Mutating a nanobody against a CENP-V/GFA domain-containing protein

Our target is a CENP-V/GFA domain-containing protein from Gammaproteobacteria: MVTGSCICNTIEFEVAGDDFEVVQCHCSKCRRITGSTADAMIVVPRNTLTWIKGLESISTYKSENGGGRSFCGNCGGPLPNEDGDVYWVPAGILNGDYKATVKAHIYVGSKLPWEEIGGSAPQYEENVT

Our starting nanobody, numbered sequentially along its chain: QVQLVETGGGSVQAGDSLTLSCAASERGVRFISMGWYRQVPGKEREPVAALDSIWGDTNYADSVEGRFTISRDNAKNTMYLRMSSLKPEDTAVYYCAALSISVNTDDLLYWGQGTQVTVSS

Co-folded model of the target and the binder:
């Protein structure tokens, strides 16, 4: 079990497992929503994530085309976002020691020009290419 | 192993509509980026439409914009291509492709087997 929370601890959750796969998205929307070079996301089955407290304080942004992100309504910290049968979990908010492997970088055609992507994970410019 | 399966192809006349479907063969697969490609014999496969699973944004080849619509149903984990105002030059084998996460596999990129669309003048 791995726990996570927003910075103010109003909202806490836990995820089953201790070995996760990360996808890093470098598209302009992912950069804007995080304020960073990429959104590093862990995808988990919905039934493996349990909210411990504060679920009622979650705010959600929904884009015109149905995508979105969830945040703490108090501190603005990023939180897992439900999407069908999965949650997209911000990788940086998980606590403790767990194993993670970057499986792919996507939309690297839109990365910031000063970023150098490390590691050997496959890189996709756009979509599936 | 996960496979993508296309359905909905066939023969139609110019001006008609068709809807193609693409589904994963296994449950627990989540598309993170997906698209439709097409290939005419003797030519390279070309992109037709793309869908970003994260934000839901779409992109289309110039030759199909305004006529084709890509969409998805997350509950069924199924992608669609609605093709309207079909032209003879749309005749091709249509392939779906996706970057997907699936339990118990190292593969990320998946291609379908293809479905024929033939448009008669």
């Amino acid at each position: 079990m791995v726990t996570g929370s927003c910075i103010c601890n109003t909202i806490e959750f836990e995820v089953a497992g201790d070995d996760f796969e990360v996808v890093q998205c470098h598209c302009s929307k992912c950069r804007r929503i995080t304020g960073s070079t990429a959104d590093a996301m862990i995808v988990v089955p919905r039934n493996t994530l349990t909210w411990i407290k504060g679920l009622e304080s979650i705010s959600t942004y929904k884009s015109e085309n149905g995508g979105g992100r969830s945040f703490c309504g108090n501190c603005g910290g990023p939180l897992p976002n439900e999407d069908g049968d999965v949650y997209w979990v911000p990788a940086g908010i998980l606590n403790g020691d767990y194993k993670a492997t970057v499986k792919a970088h996507i939309y690297v055609g839109s990365k910031l020009p000063w970023e150098e992507i490390g590691g050997s994970a496959p890189q996709y410019e756009e979509n599936v290419t | 192993q996960v496979q993508l399966v296309e359905t909905g192809g066939g023969s139609v006349q110019a001006g008609d509509s068709l809807t193609l479907s693409c589904a994963a063969s296994e449950r627990g697969v989540r598309f993170i980026s997906m698209g439709w490609y097409r290939q005419v014999p003797g030519k390279e496969r070309e992109p037709v439409a793309a869908l970003d699973s994260i934000w839901g944004d779409t992109n289309y080849a110039d030759s199909v914009e305004g006529r084709f619509t890509i969409s998805r149903d997350n509950a069924k984990n199924t992608m669609y291509l609605r093709m309207s105002s079909l032209k003879p030059e749309d005749t091709a084998v249509y392939y779906c492709a996706a970057l997907s996460i699936s339990v118990n596999t190292d593969d990320l990129l998946y291609w379908g087997q293809g479905t024929q669309v033939t448009v008669s003048s």

Every structure and effect here is predicted, and none rests on a binding measurement.

We begin with D57→L/T105→K in the binder. D57, in CDR2, forms a salt bridge with target K29 and a hydrogen bond with N65, while T105, in CDR3, only grazes K103. When introduced into this binder, the pair is predicted to impair binding. L57 rests against target K29 and Y107, and K105 finds a salt bridge with D19, but binder S33 and M34 each lose a hydrogen bond to target N127. The new charge pair apparently cannot repay these lost polar contacts. The starting design remains our template, the best so far.

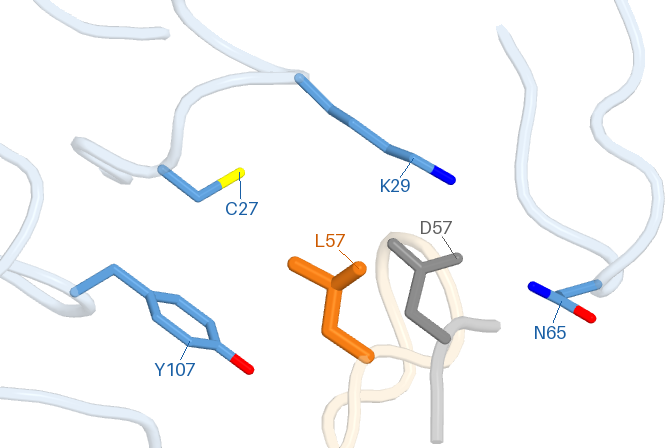
D57→L beside target K29, N65 and Y107, with the old side chain gray, the new one orange and target residues blue. Dashes in these pictures mark polar contacts in a single prediction; the text goes by what most predictions agree on, which may be fewer bonds.

Next is S53→H/I54→E, in CDR2. S53 brushes target D83, and I54 lies against C25, M41 and W88. Our calculations indicate that this variant disfavors complex formation. H53 adds little. E54 pairs with target R69 but leaves the nonpolar patch, and hydrogen bonds to N127 again go. Probably a carboxylate is a poor substitute for isoleucine here.

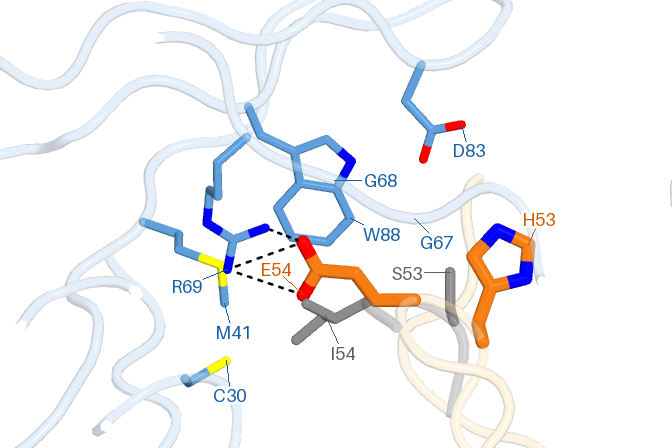
I54→E/S53→H with target M41, R69, D83 and W88.

Now take I32→F/W55→L. I32, in CDR1, touches target V23 and W88. W55 nestles among target K29, C30, I33, Y61, S63 and G67 to R69. The predicted binding call is a large loss. No reliable bound arrangement emerges, so we have no new contacts to read. Leucine may be too small to replace tryptophan, though F32 could also contribute.

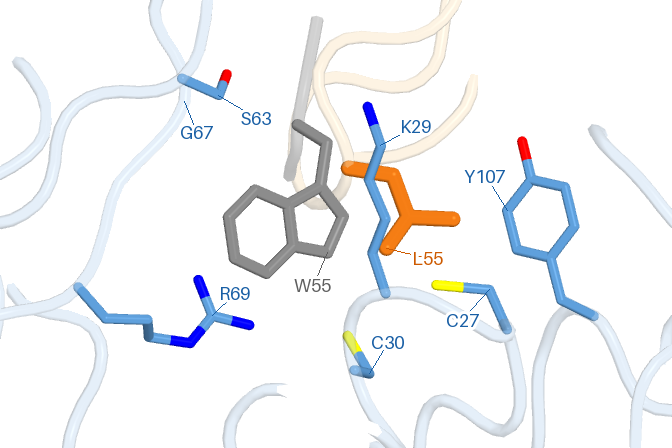
W55→L, overlaid on the earlier design's pose, with target K29, C30, S63 and R69.

Consider S53→T/L109→F. S53 has only its faint contact with target D83, and L109, in CDR3, leans on V128. As a variant of the template, this is a weaker predicted binder. T53 remains peripheral, and F109 still reaches only V128. Binder S33 trades a hydrogen bond to the N127 backbone for one to V128, and M34 loses its own. The extra bulk may displace the target's tail.

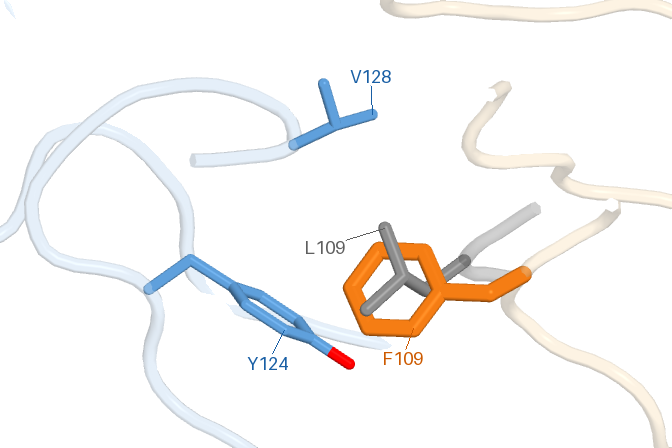
L109→F with target Y124 and V128.

With I54→W/W55→V, we change the neighbors that cover target C25, M41 and W88 and the pocket between K29 and R69. Introduce these mutations and what you get is a steep decline in predicted binding. The complex cannot be placed with confidence. A tryptophan one position earlier seemingly cannot stand in for W55.

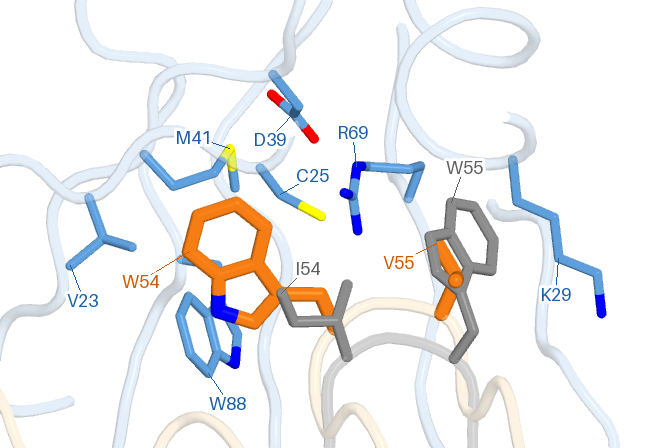
I54→W/W55→V with target C25, K29, M41, R69 and W88.

Then comes M34→K/W55→F. The backbone of M34, in CDR1, hydrogen-bonds to target N127, and W55 occupies its pocket. In this binder, the combination is expected to impair binding severely. K34 scarcely reaches N127. F55 keeps target K29, C30 and I33 but loses the wall from Y61 to R69. A single ring appears too short to span the pocket, although K34 may share the blame.

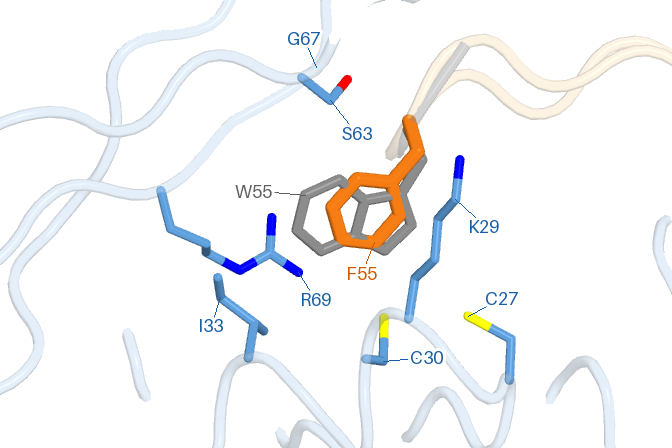
W55→F with target K29, C30, I33, G67 and R69.

In CDR3 we have D107→E/L108→F. D107 skims target K103, while L108 contacts K103, A104 and Y124. Our calculations indicate that the pair favors complex formation. E107 stays marginal, but F108 also reaches target V23 and I106. Broader nonpolar coverage is the likely reason, though neither mutation is tested alone. Both enter the template.

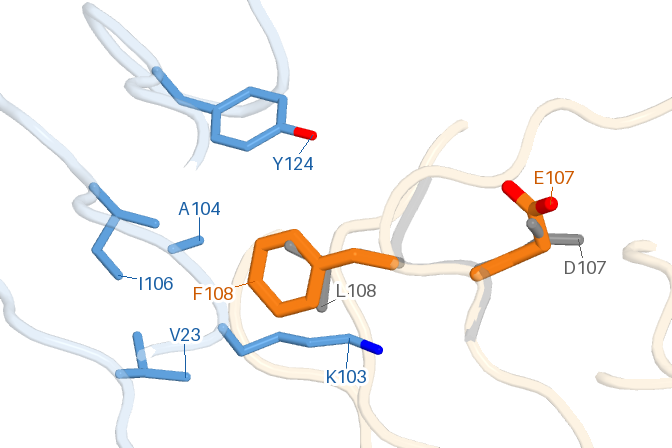
L108→F/D107→E with target V23, K103, A104, I106 and Y124.

Now R30→I/F108→S. In this template R30, in CDR1, lies along target V43 and V86, and F108 covers the patch from V23 to Y124. The computed binding call is a loss. I30 keeps both valines and adds target P45, whereas S108 retains only K103. A small polar side chain probably leaves that patch uncovered. We keep the template.

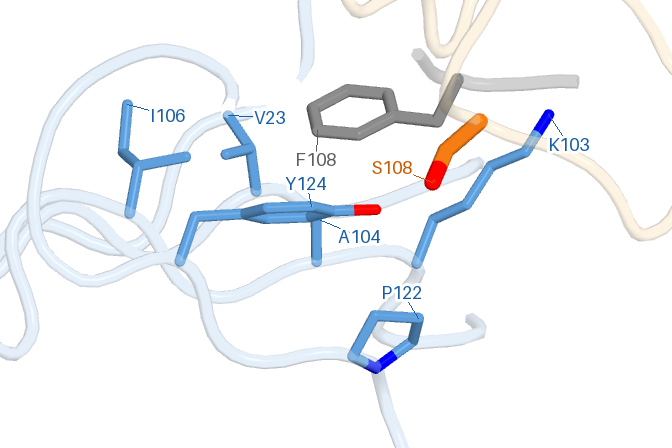
F108→S with target V23, K103, I106 and Y124.

Take R30→Y alone, replacing the arginine that rests on target V43 and V86. This variant is predicted to be a stronger binder than the template. Y30 keeps the valines, adds contact with target W88, and hydrogen-bonds to D83 and W88. Tyrosine plausibly suits a nonpolar surface with a polar edge, offering a ring for one and a hydroxyl for the other. We carry it forward.

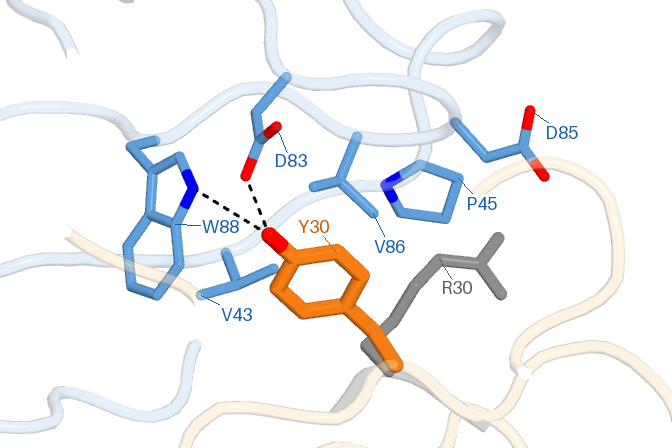
R30→Y with target V43, D83, V86 and W88.

Next, Y30→N/L109→V alters that tyrosine, with its contacts to target V43, D83, V86 and W88, and the leucine now touching Y124 and V128. Make both mutations and you get a decline in modelled binding. V109 keeps its partners, but N30 holds only V86. Lost coverage at position 30 is the likelier cause.

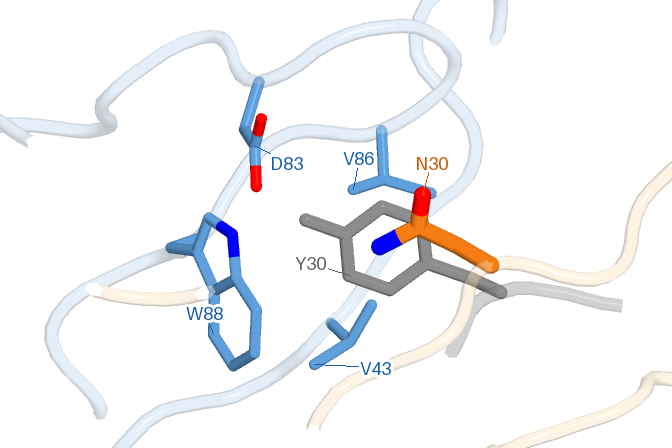
Y30→N with target V43, D83, V86 and W88.

Y30→V/A50→L changes the same tyrosine and a CDR2 alanine lying against target N127. When introduced, these mutations have essentially no predicted effect on binding. V30 touches target V43 and V86 without the hydrogen bonds, and L50 still meets N127. Either a small nonpolar residue suffices at 30 or L50 compensates, and the contacts cannot tell us which. The template keeps Y30 and A50.

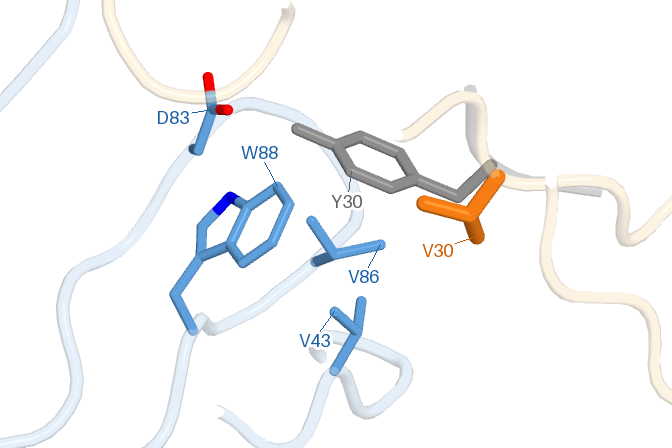
Y30→V with target V43, D83, V86 and W88.

We turn to G56→H/V103→P. G56, in CDR2, hardly meets target N65, and the binder's V103, in CDR3, has no consistent partner. The calculations indicate that this variant favors complex formation. H56 settles against target N65, G66 and G67 and hydrogen-bonds to D83 and the N65 backbone. Its polar ring probably fills space that glycine leaves empty. P103 makes no lasting contact, though it might stiffen the loop. Both join the template.

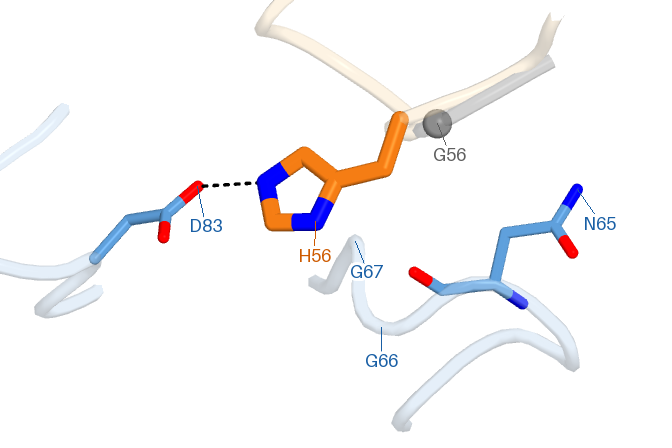
G56→H with target N65, G66, G67 and D83.

Now Y30→W/L99→V. Y30 currently contacts target V43, V86 and W88 without its earlier hydrogen bonds, and L99, in CDR3, touches Y124 and V128. The binding call, as computed, is a large loss. W30 keeps only V86, V99 keeps only V128, and binder S33, M34 and Y37 all lose hydrogen bonds to N127. Tryptophan may be too bulky and valine too short, but we cannot separate their effects.

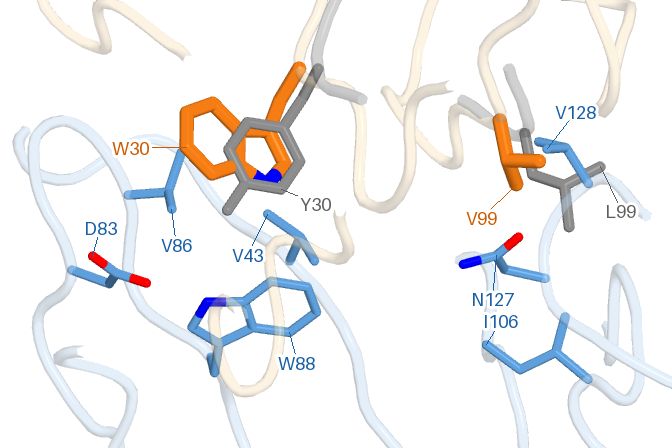
Y30→W/L99→V with target V43, V86, W88, N127 and V128.

A97→E changes an alanine at the base of CDR3 that touches target V128. Relative to the template, this is a weaker binder in the model. E97 still meets V128, but the same hydrogen bonds to N127 disappear. A long, charged side chain beside a valine probably pushes the tail out of position.

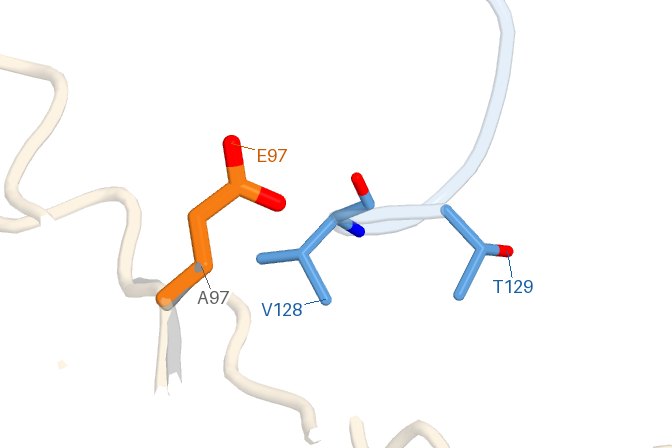
A97→E with target V128 and T129.

Consider Y30→H/D106→N. Y30 covers target V43, V86 and W88. D106, in CDR3, hydrogen-bonds through its backbone to target K103 and sits near the like-charged E21. Introduce the pair and the result is a predicted decline in binding. N106 keeps the bond and removes the repulsion, but H30 loses W88. Since valine also loses W88 in a neutral variant, the contacts explain this only partly.

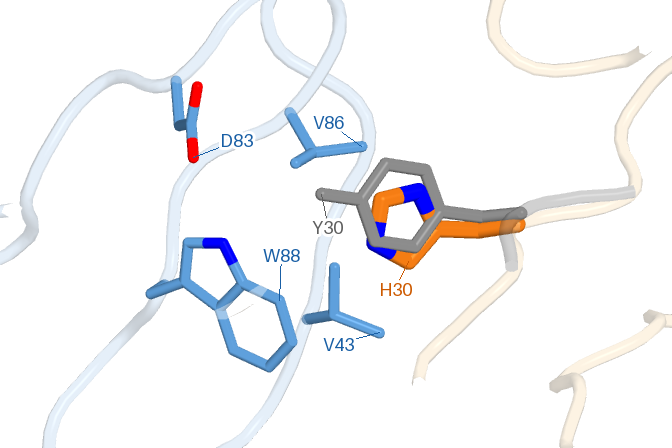
Y30→H with target V43, V86 and W88.

In G35→E/N59→T, the CDR1 glycine just grazes target N127, and N59, in CDR2, has no regular contact. These mutations are predicted to impair binding. T59 stays uninvolved. E35 presses against target N127 and V128 and bonds to the V128 backbone, but binder S33, M34 and Y37 lose hydrogen bonds to N127. Glutamate likely crowds the space the tail needs.

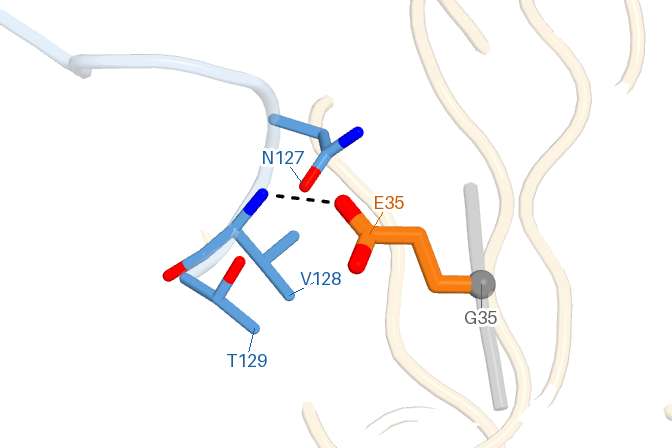
G35→E with target N127, V128 and T129.

The best design overall carries R30→Y/G56→H/V103→P/D107→E/L108→F. It is predicted to bind far better than the start, with a confidently modelled interface: QVQLVETGGGSVQAGDSLTLSCAASERGVYFISMGWYRQVPGKEREPVAALDSIWHDTNYADSVEGRFTISRDNAKNTMYLRMSSLKPEDTAVYYCAALSISPNTDEFLYWGQGTQVTVSS

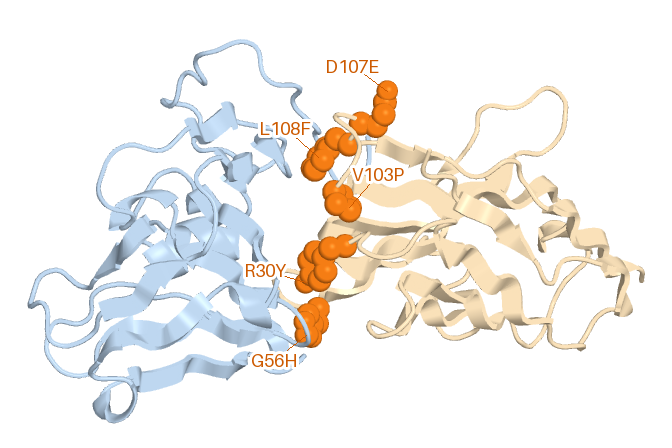
The whole final complex, with the target pale blue, the binder pale orange and side chains differing from the start as orange spheres.

So what does this target want? The predictions favor tryptophan at binder position 55, spanning the pocket between target K29 and R69; every variant replacing it fares far worse, though each has another mutation too. Around it they favor nonpolar I54, hydrogen-bonding H56, and acidic D57 facing target K29. They favor tyrosine at 30 over target V43 and V86, with valine tolerated alongside L50, and phenylalanine at 108 against target V23, I106 and Y124.

For the target's tail, they favor keeping binder S33, M34 and Y37 hydrogen-bonded to N127, with small residues at 35 and 97 and leucines at 99 and 109. They disfavor crowding that tail, shrinking the aromatic residues at 55 and 108, and giving up established contacts for a new salt bridge.